# Fitting an antibody to the charged face of a DUF370 protein

A surface that mixes charged and oily side chains poses an awkward problem. Covering the oily ones is favorable, but it also strips water from the neighboring charges, which then need new partners. Here an antibody Fv faces such a surface on a DUF370 domain-containing protein from Clostridia.

Target sequence: MYVHLGGNVVVPDDEIIAVFNIDVKSSKDTSEFLRIAEEEGFIVKISDDNIKSFVITERNKKSIIYISPISSYTIIKRALKYSE

Starting antibody: VH: EVQLVESGGGLVQPGGSLRLSCAASGFNVKYNEIHWVRQAPGKGLEWVAYINLLVDSIYYADSVKGRFTISADTSKNTAYLQMNSLRAEDTAVYYCARAQLPPEPGKRYLAYWGQGTLVTVSS VL: DIQMTQSPSSLSASVGDRVTITCRASQSISSYLAWYQQKPGKAPKLLIYSASSLQSGVPSRFSGSRSGTDFTLTISSLQPEDFATYYCQQYNSYPRTFGQGTKVEIK

Here is the predicted structure of the unmutated complex.
Amino acid sequence: MYVHLGGNVVVPDDEIIAVFNIDVKSSKDTSEFLRIAEEEGFIVKISDDNIKSFVITERNKKSIIYISPISSYTIIKRALKYSE
Amino acid sequence: EVQLVESGGGLVQPGGSLRLSCAASGFNVKYNEIHWVRQAPGKGLEWVAYINLLVDSIYYADSVKGRFTISADTSKNTAYLQMNSLRAEDTAVYYCARAQLPPEPGKRYLAYWGQGTLVTVSS
Amino acid sequence: DIQMTQSPSSLSASVGDRVTITCRASQSISSYLAWYQQKPGKAPKLLIYSASSLQSGVPSRFSGSRSGTDFTLTISSLQPEDFATYYCQQYNSYPRTFGQGTKVEIK
């Protein structure tokens, strides 16, 4: 039921909406989305460095975006393992 | 250990230009937000600008917009403040600082500061 | 722009005194308020973030509180090293803005 996102952070797999590789932030739409999320205070930065992914979660209409040192591939594999 | 070291301050005439550097260690400027804050002699603190390369965001205080340019060089792990058309009221100690997010969802506050570099604009 | 009105501008106190400094925001800033200490010739040092959260390494005699748009920094028992100038800063909106400062001096 829980997916490890790095550090001491775990989230329920059913709260994960999307997982993005850090390099996708170069897309104009992705950068604008993240900028707005930061201004609204929705960001949790798990690590200050070695950032590999962004994880969008939602619970009870509340969004939290995790900036994670774990690759998007690894996070997706962890989430799919639990859905089986 | 997080450290920031400012350099490039000095004496300059009105209308002149100066470039400040903020050399960072213990973190990557590529993934972090760097601010400049200034303090005129005997006065309070005034926020100047930030750069956030992670989300491609730059913002300036109205008092410096159009005259100052903030930038960064990730290969040198250094942020810069290019100051043009300098005025007497720009005389201040200039600090660079790294913004921090709290452990819960929230907004950035200035947790780590450099030692400052003095800019004097005088005839 | 959000204005931060800090009071008093200065105060004189003795070691052991309880010191209270206030900061009022011109509009709601939620709890996005930080307190800084600055000694002459030094950079500001973060004391409090999120209105009431103590920064790591800051002595527990420092505390922060919020009531609406009014924020308070309290030093429960003033120490010799606490004689400094204190600033509040809102970080709800850009531009970030500071209070004008409160100088705490030896009586």

Numbering is sequential along each chain, with no antibody scheme applied. Every structure, and every gain, loss or tie in binding, is a computational estimate rather than a measurement.

The starting contacts come from the heavy-chain loops, and the light-chain sequence is left alone. CDR-H1 lies near target K45, D48, D49 and I51. CDR-H2 meets the helix bearing target L34, R35 and E38, while CDR-H3 reaches along the target from E38 to D48. Each trial edits the best design so far, called the incumbent, and only edits that beat it are carried forward.

## CDR-H2 and the start of CDR-H1

Trial 1 is heavy-chain V55L+Q100H. One would expect this variant to bind far more weakly than the incumbent. Heavy-chain V55 rests against target L34 and R35, and heavy-chain Q100 grazes target D48. The variant cannot be placed reliably on the target. Leucine may be too long for the spot beside the helix, but the histidine could also be responsible.

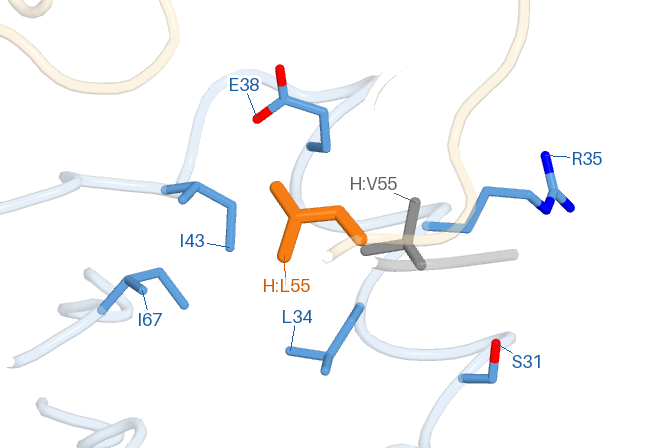
Heavy-chain V55L near target L34, R35 and E38, with the old side chain gray, the new one orange and target residues blue. The close-ups each come from a single predicted structure, whose polar contacts are dashed; only those that persist from model to model count as bonds in the text.

In trial 2, the interface after heavy-chain F27Y+L54P is predicted to be less stable. Heavy-chain F27 only brushes target D49, while heavy-chain L54 leans on target K25. No trustworthy pose emerges afterward. Proline shortens the side chain and constrains the backbone, either of which could unsettle CDR-H2.

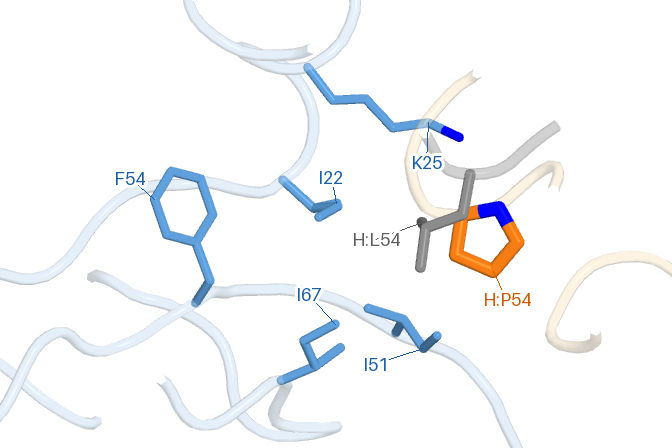
Heavy-chain L54P with target I22, K25 and I67.

Trial 3 evaluates heavy-chain N28H+S57G, and the result is modelled as about as tight a binder as the incumbent. Heavy-chain N28 hydrogen-bonds to target D49 through its backbone; histidine both bonds to that residue and lies against it. Glycine gives up the serine's contact with target R35. The effects may cancel or may both be small, and the starting design stays.

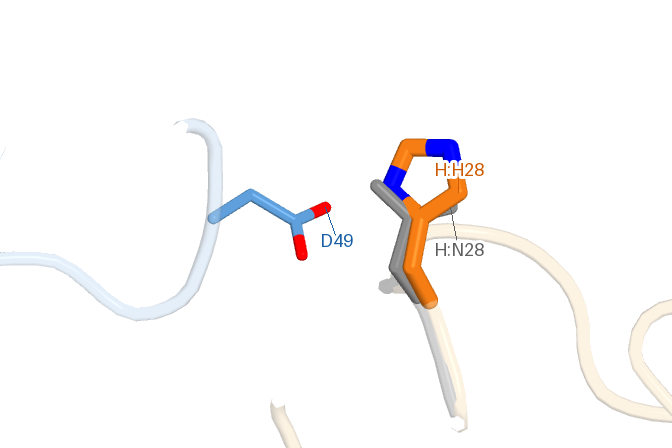
Heavy-chain N28H beside target D49.

For trial 4, heavy-chain F27G+N52R, the prediction is severely impaired binding. Heavy-chain N52 hydrogen-bonds to target E38, so arginine might seem a natural partner, yet the variant finds no convincing position. Arginine may be too bulky here. Alternatively, the phenylalanine ring may support CDR-H1 despite hardly reaching the target.

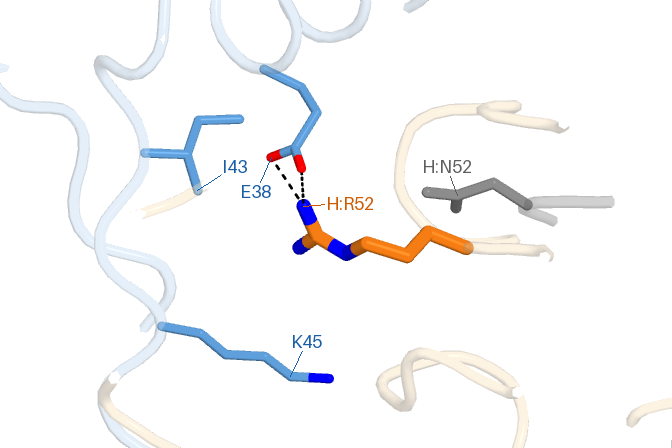
Heavy-chain N52R with target E38, I43 and K45.

## CDR-H3 along the target strand

Trial 5 sets heavy-chain P103D+G106S against the incumbent, and the variant is predicted to bind tighter. Heavy-chain P103 skims target V44, whereas the aspartate lies against target K45, whose positive charge may suit it. Serine keeps the glycine's backbone-to-backbone hydrogen bond with target G41.

The pose also shifts. Heavy-chain P102 gains a backbone bond with target K45, and heavy-chain K107 settles against target E40. Meanwhile heavy-chain N28 loses its bond to target D49, and heavy-chain Y31 and N32 lose theirs to target K45. Neither edit can take sole credit, and both enter the new incumbent.

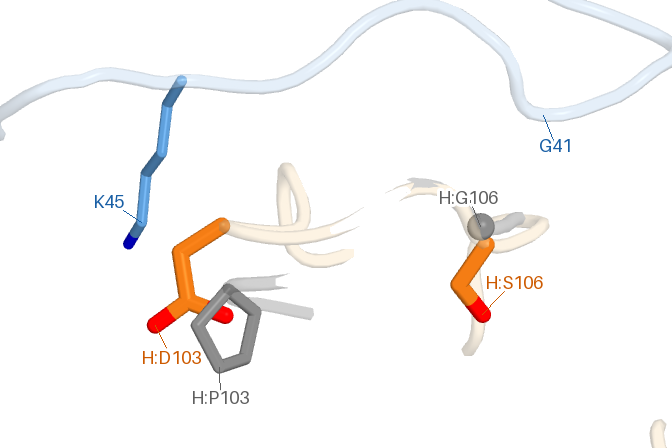
Heavy-chain P103D+G106S with target G41 and K45.

Trial 6 changes the binder by heavy-chain Y50F+L101Y, and what follows is a computed loss of binding. Heavy-chain position 50 loses a faint contact with target E39. At heavy-chain position 101, leucine touches target K45, while tyrosine also covers target E38 and I43 and hydrogen-bonds to the glutamate. Some CDR-H1 bonds return, but heavy-chain P102 and D103 lose their hold on target K45. A side chain can gain contacts while the design as a whole loses ground.

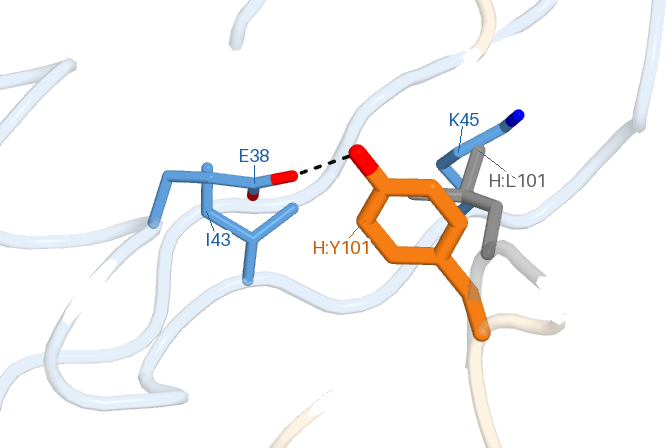
Heavy-chain L101Y with target E38, I43 and K45.

## Around the acidic end of the target helix

Trial 7 is heavy-chain K30N+K107L, which one would expect to bind much more weakly than the incumbent. Heavy-chain K30 forms a salt bridge with target D23, and heavy-chain K107 lies along target E40. The variant's placement is uncertain. Both edits remove a positive charge beside an acidic residue, a plausible cause of the loss.

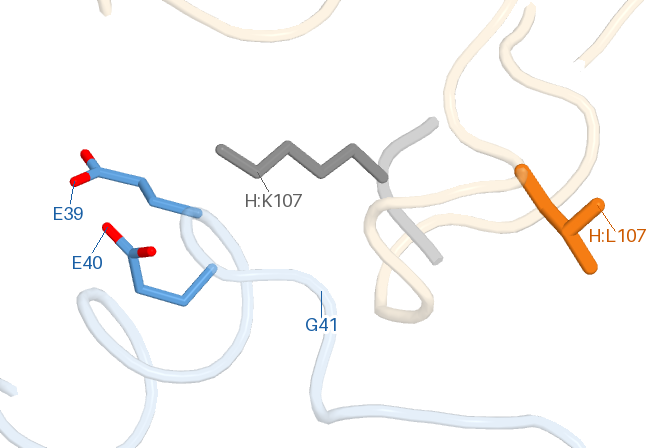
Heavy-chain K107L, laid onto the earlier design's pose, near target E39, E40 and G41.

After heavy-chain S57W+P102D in trial 8, the modelled interface is far less stable. Heavy-chain S57 sits against target R35, and heavy-chain P102 makes the backbone bond with target K45. With no dependable new pose, the cause is open: tryptophan may crowd the helix, or aspartate may disturb a loop that already has acidic residues next door.

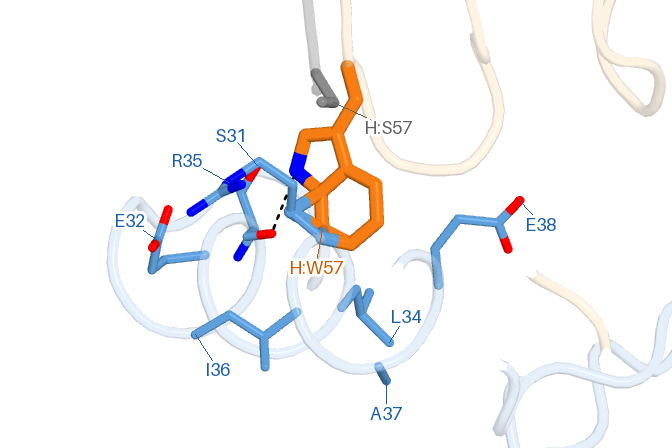
Heavy-chain S57W with target S31, L34, R35 and E38.

Trial 9 evaluates heavy-chain S57G+S106R, giving a much looser predicted binder. In the incumbent these serines touch target R35 and bond to the backbone of target G41, respectively; the variant has no settled position. Since S57G is tolerated in trial 3, suspicion falls on the large arginine, although that earlier trial has a different background and partner edit.

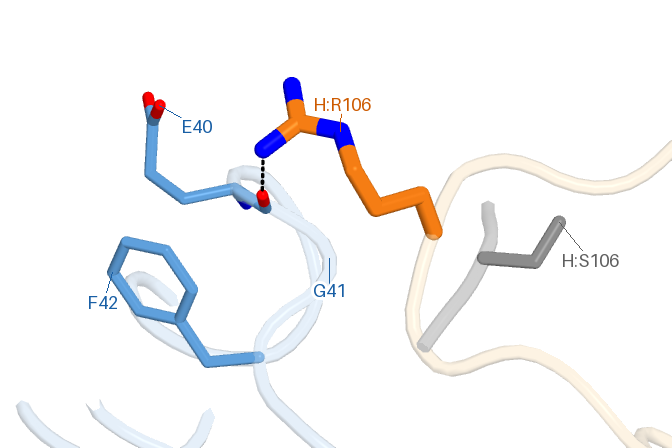
Heavy-chain S106R with target E40, G41 and F42.

For trial 10, heavy-chain Y31F+R108S, the computed result is sharply impaired binding. Heavy-chain Y31 rests on target I51, and heavy-chain R108 forms a salt bridge with target E38. The new contacts cannot be read with confidence. Serine cannot replace that charge pair, though the missing tyrosine hydroxyl may matter too.

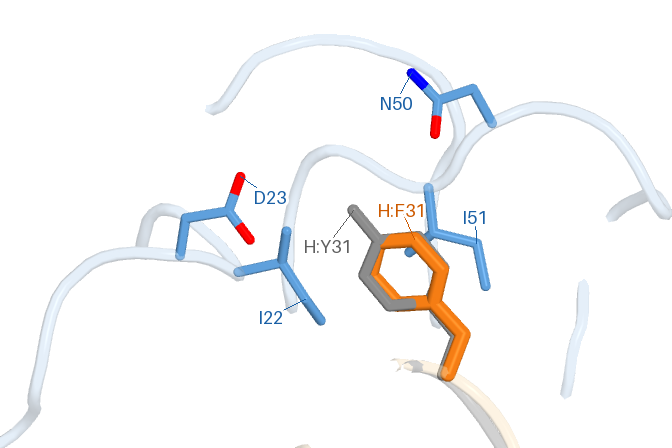
Heavy-chain Y31F, laid onto the earlier design's pose, near target I22, D23 and I51.

## The stem and tip of CDR-H3

Trial 11 compares heavy-chain Q100P+P102R with the incumbent, and the variant is expected to bind tighter. The edited residues' own contacts do not explain it. Heavy-chain position 100 has no lasting target contact before or after, and the arginine only grazes target V44 and K45, without the old backbone bond.

Moving the proline may reshape the loop, and the pose does shift. Heavy-chain F27 now lies against target D48, heavy-chain N28 bonds backbone to backbone with that residue, and heavy-chain Y31 regains its bond to target K45. Heavy-chain E33 no longer sits close to the like charge of target E38. In exchange, heavy-chain D103 loses its packing with target K45, and heavy-chain R108 its salt bridge. Both edits are carried forward.

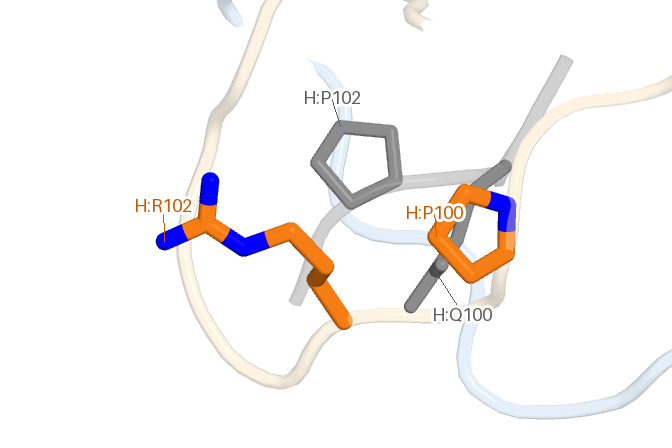
Heavy-chain Q100P+P102R, with the old binder laid onto the new pose and no target residue close enough to draw.

Trial 12 applies heavy-chain R102K+P105A, and predicted binding declines. Lysine, like arginine, makes only glancing contact. Heavy-chain P105, however, nestles against target F42, V44 and I64, and alanine keeps only the phenylalanine. The heavy-chain R108 salt bridge returns, but heavy-chain N28 loses its backbone bond with target D48. Poorer coverage of the oily patch is a likely contributor.

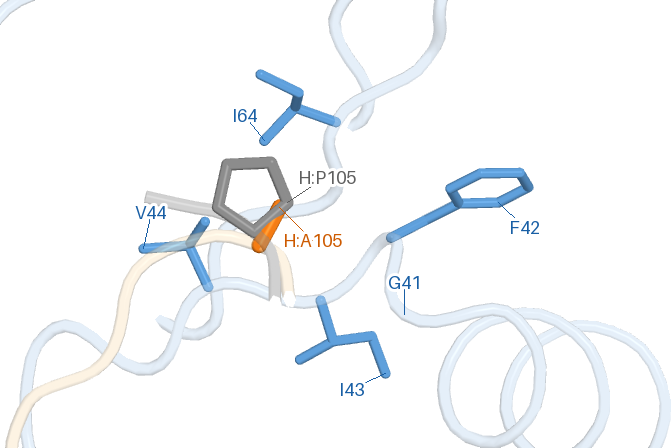
Heavy-chain P105A with target F42, V44 and I64.

Trial 13 is heavy-chain L101V+S106L, and one would expect far weaker binding than the incumbent's. Heavy-chain L101 spans target K45, S47 and D48, while the shorter valine misses the serine. At heavy-chain position 106, leucine merely brushes target G41 and I43, and the backbone bond disappears, as does the one between heavy-chain N28 and target D48. A backbone bond can apparently depend on the side chain leaving room for it.

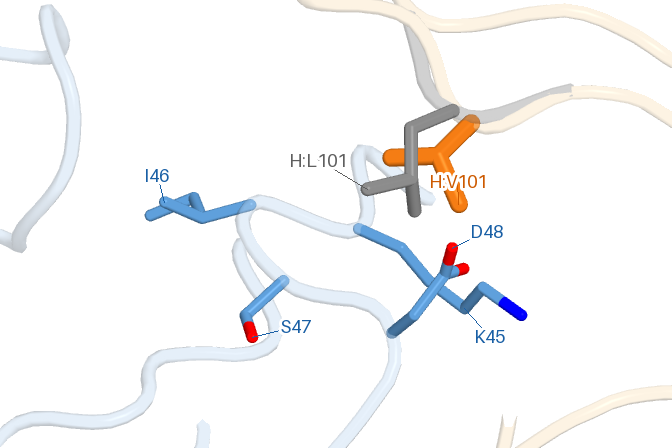
Heavy-chain L101V with target K45, S47 and D48.

## CDR-H2 against the helix and its neighbors

In trial 14, the interface after heavy-chain L54I+K107E is computed to be much less stable. Heavy-chain L54 now contacts target I67, and heavy-chain K107 still lies along target E40. The variant yields no reliable complex. Glutamate would bring a negative charge to an acidic patch, and the loss echoes trial 7, but neither trial isolates the lysine.

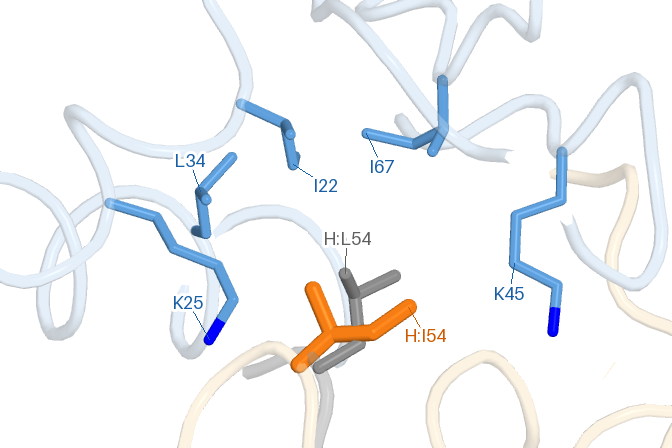
Heavy-chain L54I, laid onto the earlier design's pose, near target L34, K45 and I67.

Trial 15 evaluates heavy-chain Y50L+S106T, and the result is a far looser binder by prediction. Heavy-chain Y50 hydrogen-bonds to target E38 in this incumbent, which a leucine side chain cannot do. Threonine adds a branch beside the backbone that bonds to target G41. Either could hurt, and the variant's pose is too uncertain to decide.

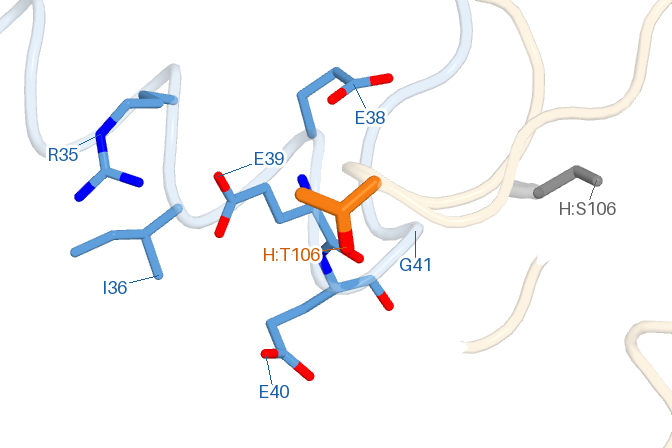
Heavy-chain S106T, laid onto the earlier design's pose, near target E39, E40 and G41.

For trial 16, heavy-chain V55G+Y59M, the prediction is greatly impaired binding. Heavy-chain V55 fits against target L34, R35 and E38, while heavy-chain Y59 covers target E39 and hydrogen-bonds to it. No clear pose remains. Glycine removes the packing side chain and methionine lacks the hydroxyl, so both edits probably loosen the hold on the helix.

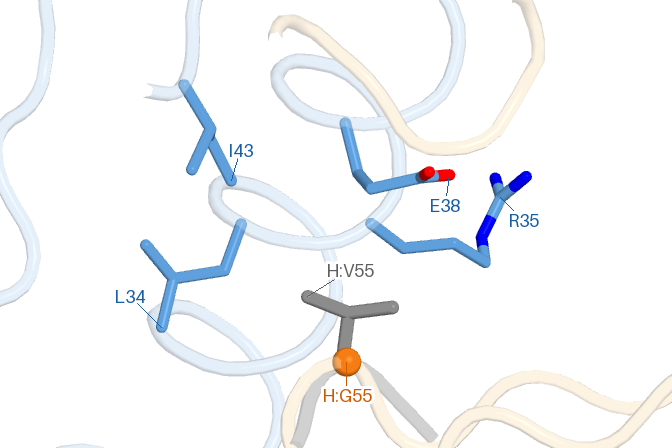
Heavy-chain V55G, laid onto the earlier design's pose, near target L34, R35 and E38.

## CDR-H1 and the target's aspartate loop

Trial 17 puts heavy-chain Y31W+E33D against the incumbent, and the variant is modelled to bind tighter. Tryptophan keeps the tyrosine's backbone bond to target K45 and its contacts with target D49 and I51, and also reaches target I22. Aspartate, like the glutamate before it, just skims target K45. Heavy-chain R108 recovers its packing and salt bridge with target E38 as heavy-chain Y50 loses its bond there. The broader ring may bury more oily surface, though the shorter acid could contribute as well. Both edits join the incumbent.

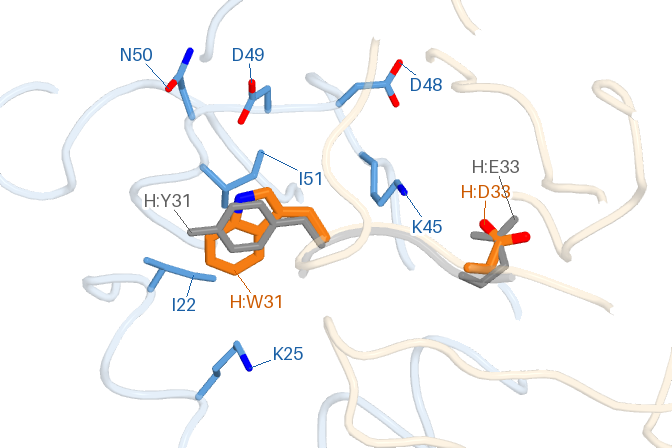
Heavy-chain Y31W+E33D with target I22, K45, D49 and I51.

Trial 18 changes the binder by heavy-chain N32G+A99G, and a large predicted loss follows. Heavy-chain N32 hydrogen-bonds to target K45 and the backbone of target D48; glycine does neither. Heavy-chain position 99 has no persistent target contact either way. Heavy-chain Y50 regains its bond to target E38, but heavy-chain W31 slips off target D49, and heavy-chain L101 off target K45 and S47. The missing bonds and more flexible loops may both be to blame.

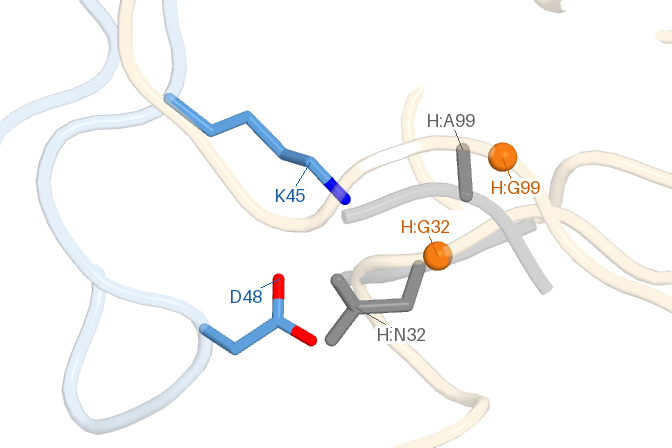
Heavy-chain N32G+A99G with target K45 and D48.

## The whole interface

The best design comes from trial 17 and is predicted to bind far better than the start. It carries heavy-chain Y31W+E33D+Q100P+P102R+P103D+G106S.

Final antibody: VH: EVQLVESGGGLVQPGGSLRLSCAASGFNVKWNDIHWVRQAPGKGLEWVAYINLLVDSIYYADSVKGRFTISADTSKNTAYLQMNSLRAEDTAVYYCARAPLRDEPSKRYLAYWGQGTLVTVSS VL: DIQMTQSPSSLSASVGDRVTITCRASQSISSYLAWYQQKPGKAPKLLIYSASSLQSGVPSRFSGSRSGTDFTLTISSLQPEDFATYYCQQYNSYPRTFGQGTKVEIK

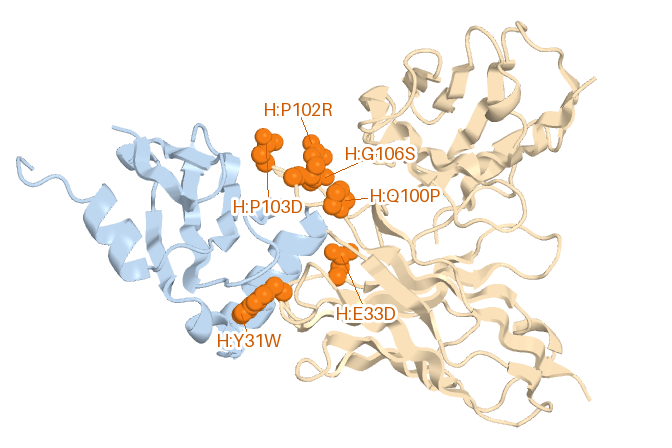
The final complex, with the target pale blue, the binder pale orange and side chains that differ from the start as orange spheres.

Because the edits come in pairs, preferences at single positions remain inferences. In CDR-H1, the predictions favor a broad aromatic at heavy-chain position 31 to cover target I22 and I51, with heavy-chain N28 and N32 supplying hydrogen bonds around target K45, D48 and D49. In CDR-H2, they favor heavy-chain L54 against target I67, a valine-sized side chain at heavy-chain position 55 against the helix, and heavy-chain Y59 bonding to target E39.

In CDR-H3, the favored arrangement has heavy-chain L101 across target K45, S47 and D48, and heavy-chain P105 on the oily patch of target F42, V44 and I64. Heavy-chain P100 and R102 appear to help indirectly, as a pair. Heavy-chain position 106 stays small so that its backbone can meet target G41, while the positive heavy-chain R98, K107 and R108 face target D48, E40 and E38, respectively.

The predictions argue against bulky or branched side chains at heavy-chain position 106, removing positive charge near the acidic end of the target helix, and trimming well-placed side chains to glycine or alanine. They favor covering the target's oily patches while leaving the neighboring charges with polar partners.